The target is a MarR family winged helix-turn-helix transcriptional regulator from Gammaproteobacteria.

Target sequence: MANNPELSLNEFIPYILSVLSNEISQNIASQYEQGFGIDLHQWRVMAILGEHSALSAVEVSHKTAMDKVAVSRAVKKLLAQKLVVREISEFDKRRSILSLSEDGLLIYKQVVPLAKSYETKLLQTFNKTELKQLTKLLQKLKNANDKLIAHTD

Starting minibinder: MTVEEKIDIVNDEIFAIELILEARRRNGLDDTEEGRRISDALFAKAKALFARFPELLEEREAERNQ

Co-folded model of the target and the binder:
Amino acid sequence: MANNPELSLNEFIPYILSVLSNEISQNIASQYEQGFGIDLHQWRVMAILGEHSALSAVEVSHKTAMDKVAVSRAVKKLLAQKLVVREISEFDKRRSILSLSEDGLLIYKQVVPLAKSYETKLLQTFNKTELKQLTKLLQKLKNANDKLIAHTD
Amino acid sequence: MTVEEKIDIVNDEIFAIELILEARRRNGLDDTEEGRRISDALFAKAKALFARFPELLEEREAERNQ
């Protein structure tokens, strides 16, 4: 039979992952946006700073998978709300670093359990074997993509 | 120019300078004295903007409470 080289988005893994990731992220955001006055992009920056303690804005942009403009705007809002502080690095006087303020850390500690609770509900229909395999397959896919990027450089 | 526009411009300029400084470090451009002088001058500009940012935020708050 004739091949029709159509793209079926519902079977295209990159599209499936993109849509699912966006939907899950927005649903998690609904748990914290109203109560804490931060949006999804601000939370992603806060989450990175909560995990890594102190980073430059450029380092944050590399870790978040957000475009640089979105990072800059989120950092602006977080600084204005005093949830993040900017300081000159003790180790490189030509560099500034960002970290969570005391108030920022308080919010971070309250949002983490909300995000984890949503993840638990999301995954509740999976057994332990399925979760292990899901994690393994996602890592395999990531490694395959990293390999392809290295060959195109 | 509105105070909100000034805040955006200052924030964008800080981020642009930081990107330039990171690229300079990554490419070894601070390995010479002239390169270090250029980077020091760029960072001095960023530091002046760091001070400008909270001033503009206070100006915005004053306009909102009017």
């Amino acid at each position: 039979m004739a091949n029709n080289p159509e793209l079926s988005l519902n079977e295209f893994i990159p599209y499936i992952l993109s849509v699912l990731s966006n939907e899950i992220s927005q649903n998690i955001a609904s748990q914290y946006e109203q109560g804490f006055g931060i949006d999804l992009h601000q939370w992603r920056v806060m989450a990175i700073l909560g995990e890594h303690s102190a980073l430059s804005a450029v380092e944050v942009s590399h870790k978040t998978a957000m475009d640089k403009v979105a990072v800059s705007r989120a950092v602006k809002k977080l600084l204005a709300q005093k949830l993040v502080v900017r300081e000159i690095s003790e180790f490189d006087k030509r560099r500034s670093i960002l970290s969570l303020s005391e108030d920022g850390l308080l919010i971070y500690k309250q949002v983490v359990p909300l995000a984890k609770s949503y993840e638990t509900k999301l995954l509740q229909t999976f057994n332990k074997t399925e979760l292990k395999q899901l994690t393994k397959l996602l890592q395999k896919l990531k490694n395959a993509n990293d390999k392809l990027i290295a060959h195109t450089d | 120019m509105t105070v909100e526009e000034k805040i955006d411009i200052v924030n964008d300029e800080i981020f642009a300078i930081e990107l330039i400084l990171e690229a300079r470090r990554r490419n070894g451009l601070d390995d010479t004295e002239e390169g270090r002088r250029i980077s020091d001058a760029l960072f001095a500009k960023a530091k002046a903007l760091f001070a400008r940012f909270p001033e503009l935020l206070e100006e915005r708050e004053a306009e909102r409470n009017q």

All structures here were computed rather than measured, so every effect on binding is a prediction.

The first variant put glycine in place of the binder's Glu18, which hydrogen-bonded to target Ser96, and glutamate in place of Phe43, which lay against target Ile88, Lys93, Arg94 and Arg95. The pair was predicted to weaken affinity greatly, and no reliable pose emerged. Glycine cannot make the side-chain bond and destabilizes helices, while glutamate replaces little of a ring's nonpolar surface, so either could have been responsible. The starting design remained the incumbent, the best so far.

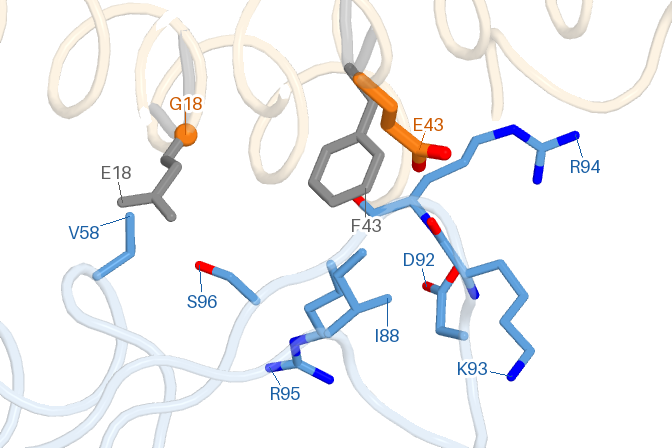
Gly18 and Glu43 laid onto the earlier pose near target Ser96, Ile88 and Arg94, with old side chains gray, new ones orange and target residues blue. In every panel, a dashed line is a polar contact in that particular model; the text follows the consensus of the predictions, so the two can differ.

Next came phenylalanine in place of Arg25, a first-helix residue that formed a salt bridge with target Asp92 and sat near the like-charged Arg95. The bottom line was poorer predicted binding, and the substitution was dropped. Phe25 found no steady contact, perhaps because this charged loop offered an aromatic ring nowhere to settle.

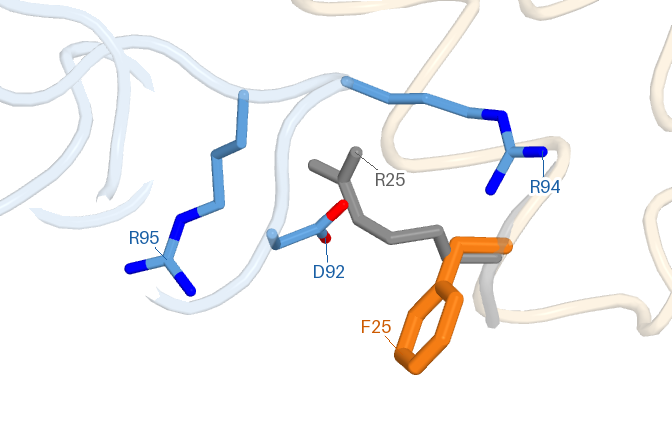
Phenylalanine in place of Arg25, with target Asp92, Arg94 and Arg95.

Asparagine in place of Asp8, the salt-bridge partner of target Lys76, was combined with glycine in place of Ser39, which grazed target Arg94. The predicted consequence was much weaker binding, with no dependable pose, and neither was kept. Neutralizing the aspartate may have removed an anchor, but glycine could also have loosened the second helix.

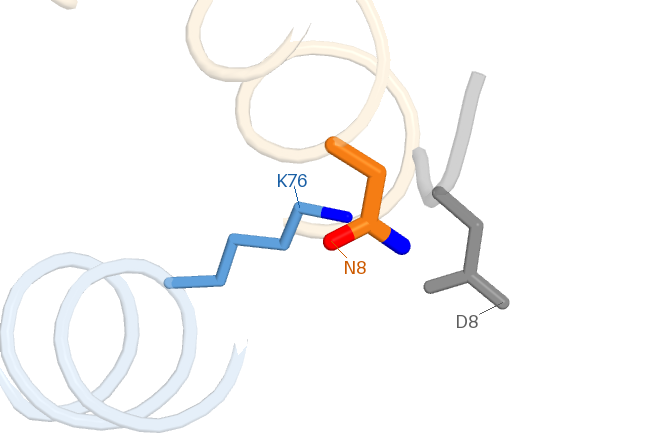
Asparagine in place of Asp8, with target Lys76.

The next variant carried aspartate in place of Glu22, which rested on target Val58, and glutamate in place of Ala23, which had no steady target contact. Against the incumbent, it was predicted to be a better binder, and both substitutions were carried forward. Asp22 still rested on Val58, and Glu23 made no lasting contact. Extra negative charge may have suited this basic target surface, but the contacts did not explain the gain.

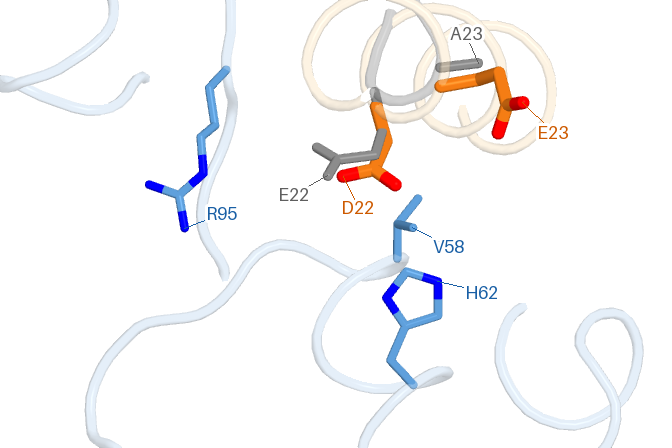
Aspartate in place of Glu22 and glutamate in place of Ala23, with target Val58, His62 and Arg95.

Glycine in place of Asn11 came with isoleucine in place of Leu19. Asn11 had hydrogen-bonded to the backbone and side chain of target Ser72 and leaned on Lys76, while Leu19 packed against target Val58 and Lys68. Modelled affinity fell steeply, and the incumbent stood. Both new residues only brushed their partners, and the binder's Ile7 lost its packing on Lys76. Its Asp12 gained a salt bridge to that lysine, apparently too little to offset the lost hydrogen bonds and looser fit.

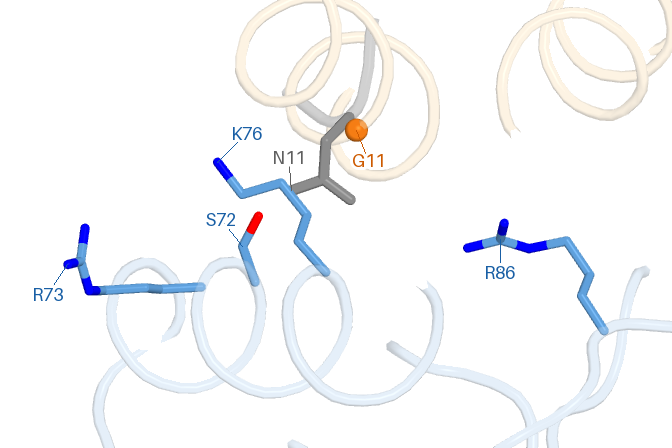
Glycine in place of Asn11, with target Ser72, Arg73, Lys76 and Arg86.

Glutamate was then tried in place of Phe15, whose ring lay on target Ala57, Lys68 and Ser72, together with lysine in place of Glu18, the partner of target Ser96. The computed verdict was far poorer binding, without a trustworthy pose, so both were discarded. Burying a carboxylate where a ring had been would be costly, and so might reversing a charge beside a basic surface.

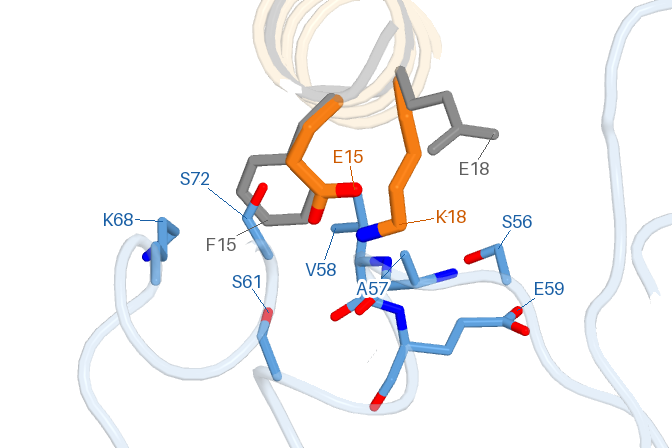
Glutamate in place of Phe15 and lysine in place of Glu18, laid onto the earlier pose near target Ala57, Val58, Lys68 and Ser72.

Histidine in place of Ser39 changed a second-helix residue that only skimmed target Arg94. Predicted binding was essentially preserved, and the incumbent stayed. His39 packed against Arg94 and hydrogen-bonded to its backbone, and the binder's Phe50 reached target Ile88. However, Arg25 lost its bridge to target Asp92 and Phe43 its contact with target Lys93, so gains and losses may have cancelled.

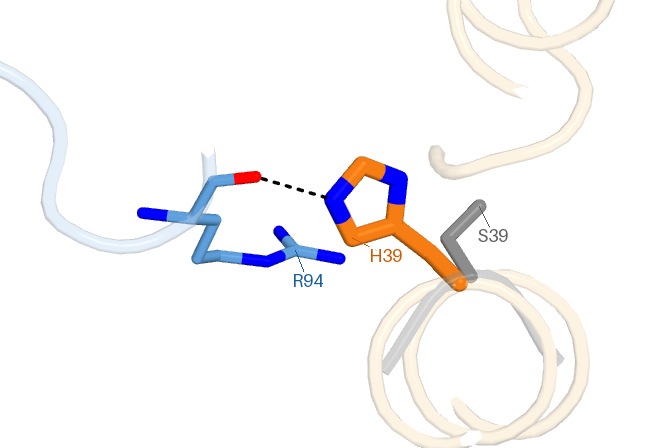
Histidine in place of Ser39, with target Arg94.

Tryptophan in place of Asp8 and histidine in place of Glu18 altered the partners of target Lys76 and Ser96, respectively. Compared with the incumbent, this was expected to be a far poorer binder, and it was set aside. No credible pose was found. Two carboxylates had given way to bulkier rings, so lost charge or crowding at either site was a plausible cause.

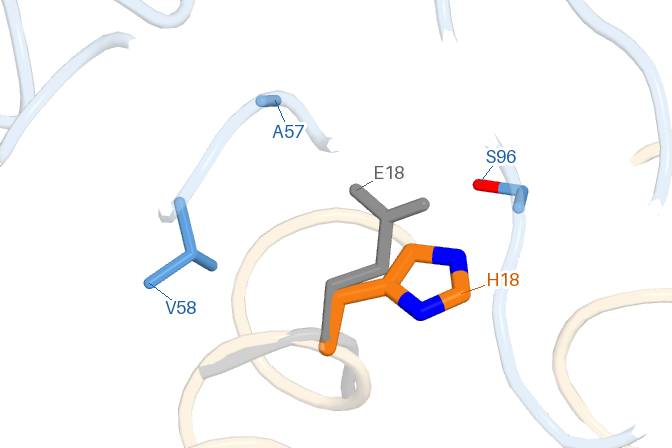
Histidine in place of Glu18, laid onto the earlier pose near target Ala57, Val58 and Ser96.

Another variant had lysine in place of Glu13, which made no steady target contact, and methionine in place of Phe50, which packed against target Arg86 and Ser96. Together they improved predicted affinity, giving a new incumbent. Met50 met the same residues, and Lys13 stayed off the interface. Flexible methionine may have fitted the target's strands more comfortably, or lysine may have favored the acidic binder's own fold, but neither was tested alone.

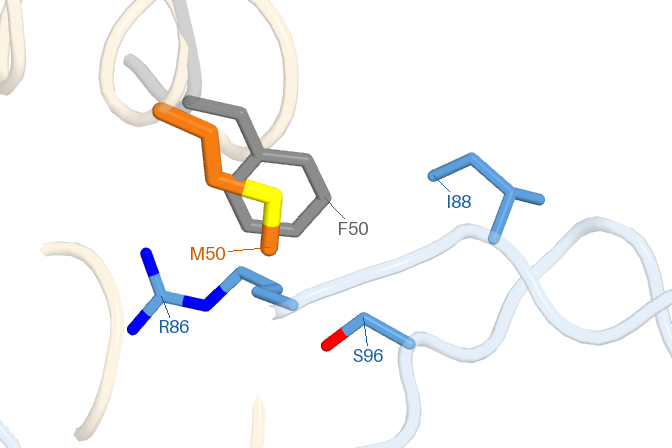
Methionine in place of Phe50, with target Arg86, Ile88 and Ser96.

Aspartate in place of Pro54 changed a second-helix position with no steady target contact. The net result was improved binding in the model, and Asp54 was retained. It made no steady contact either, so the effect was presumably indirect. Proline lacks the backbone NH that helices use for hydrogen bonding, and replacing it may have steadied the stretch carrying the binder's Phe53 and Leu57, which rested on the target.

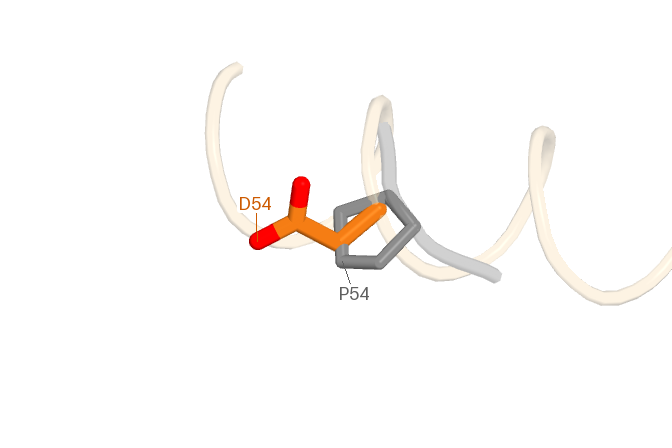
Aspartate in place of Pro54, with no target residue close enough to be drawn.

Glutamate in place of Arg25, the salt-bridge partner of target Asp92, was paired with leucine in place of Asp30, a loop residue that grazed target Arg94. The computed effect was to preserve binding, and the pair was not adopted. Glu25 sat near the like-charged Asp92, Leu30 still only grazed Arg94, and the binder's Phe15 lost a contact with target Val58. As with His39, the bridge appeared dispensable, suggesting that Phe25 had suffered from more than its loss.

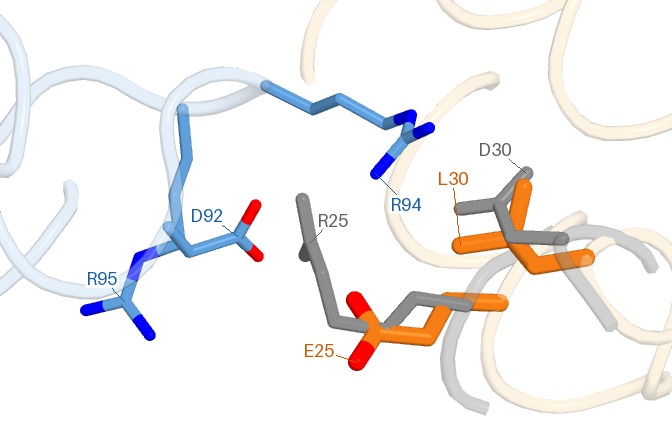
Glutamate in place of Arg25 and leucine in place of Asp30, with target Asp92, Arg94 and Arg95.

Glutamine was put in place of Arg60, which lightly touched target Ala80 from late in the second helix. Relative to the incumbent, the binder was predicted to be about unchanged, so arginine stayed. Gln60 had no steady contact, while the binder's Glu61 gained a salt bridge with target Lys82, an exchange that seemed to matter little.

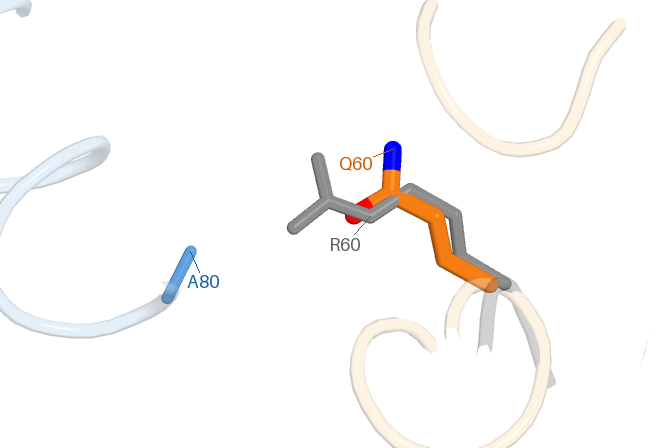
Glutamine in place of Arg60, with target Ala80.

Isoleucine in place of Phe15 came with phenylalanine in place of Leu19. In the incumbent, both old residues packed against target Val58 and Lys68, and Phe15 also covered Ala57 and Ser72. Predicted affinity was left about as it was, and neither substitution went forward. Ile15 kept only Ser72, while Phe19 lay on Val58, Ser61 and Lys68. The binder's Asn11 and Ile14 gained contacts with target Arg86, and its Asp12 hydrogen-bonded to Ser72. These additions, and a ring one helical turn along, probably compensated for the smaller residue at position 15.

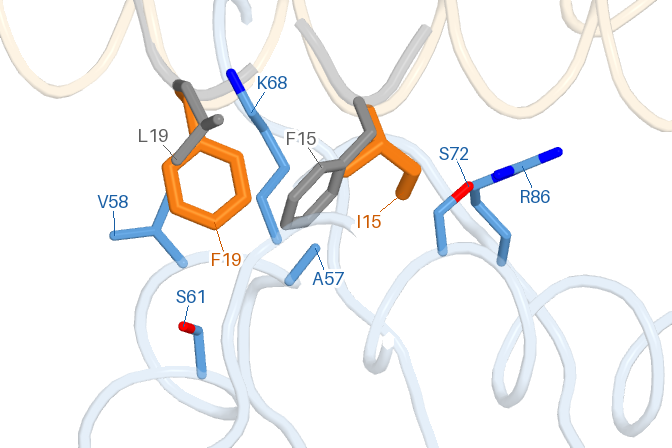
Isoleucine in place of Phe15 and phenylalanine in place of Leu19, with target Ala57, Val58, Ser61, Lys68 and Ser72.

Valine in place of Glu18, which bonded to target Ser96, was tried with serine in place of Asp30, at the fringe of target Arg94. The upshot was far poorer predicted binding with no reliable pose, and the variant was dropped. Since position 30 had accepted leucine in another pairing, suspicion fell mainly on valine, which cannot make that side-chain hydrogen bond.

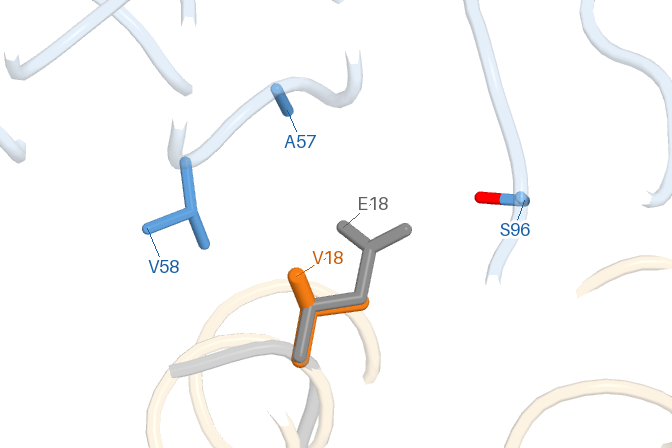
Valine in place of Glu18, laid onto the earlier pose near target Ala57, Val58 and Ser96.

Leucine in place of Arg60 revisited the light contact with target Ala80. In consequence, modelled binding hardly moved, and the incumbent stood. As with glutamine, that contact lapsed and the binder's Glu61 paired with target Lys82, suggesting that position 60 was peripheral.

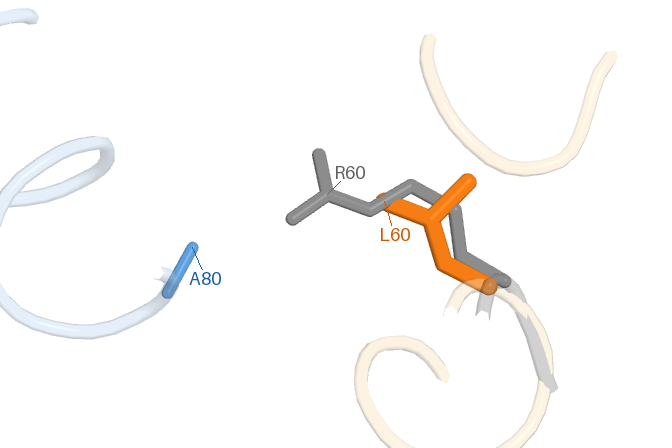
Leucine in place of Arg60, with target Ala80.

Leucine in place of Phe15, on the target patch around Ala57 and Val58, was joined by asparagine in place of Phe53, which packed against target Lys76 and Leu79. Against the incumbent, this was predicted to be a much poorer binder and was not kept. It had no dependable pose. Two separate patches had lost their rings with no replacement nearby, which probably left too little nonpolar packing.

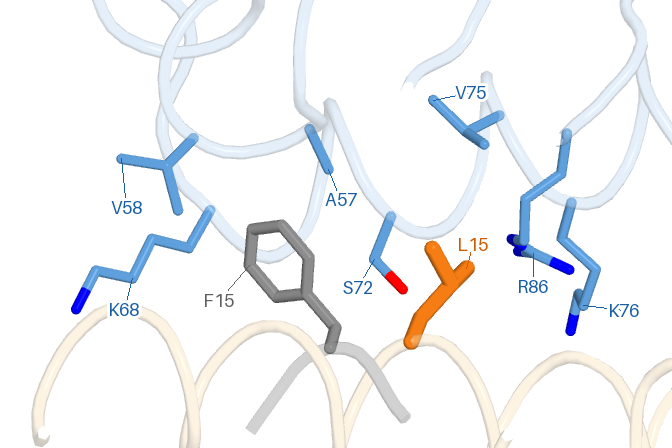
Leucine in place of Phe15, with target Ala57, Val58, Lys68 and Ser72.

The best design overall was therefore the variant that introduced Asp54, which also carried Lys13, Asp22, Glu23 and Met50. It had a confidently modelled interface and was predicted to bind far better than the start.

Final minibinder: MTVEEKIDIVNDKIFAIELILDERRRNGLDDTEEGRRISDALFAKAKALMARFDELLEEREAERNQ

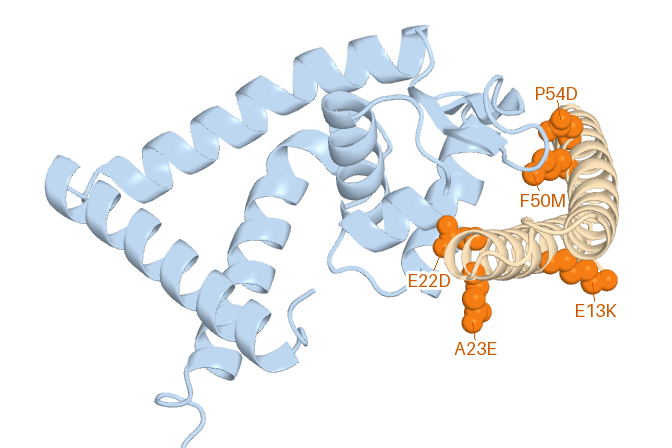
The final complex, with the target pale blue, the binder pale orange and side chains that differ from the start as orange spheres.

For this target, the predictions favor nonpolar packing held in register by a few polar contacts. On the binder's first helix, that means Asp8 paired with target Lys76, Asn11 bonded to Ser72 and Glu18 bonded to Ser96, plus large hydrophobic residues at 15 and 19, one of them aromatic, over the target's Val58 and Lys68. On the second helix, it means Phe43 against target Ile88 and the adjoining loop, Asp40 paired with Arg94, Met50 on Arg86 and Phe53 on Lys76 and Leu79. Most of these preferences rest on paired substitutions, and Asp40 was never varied.

The predictions argue against removing the carboxylates at binder positions 8 and 18, making the packing residues polar, putting glycine in the helices or placing phenylalanine at 25. Position 60 appears permissive. They favor aspartate over proline at 54, a reminder that residues away from the target can matter too.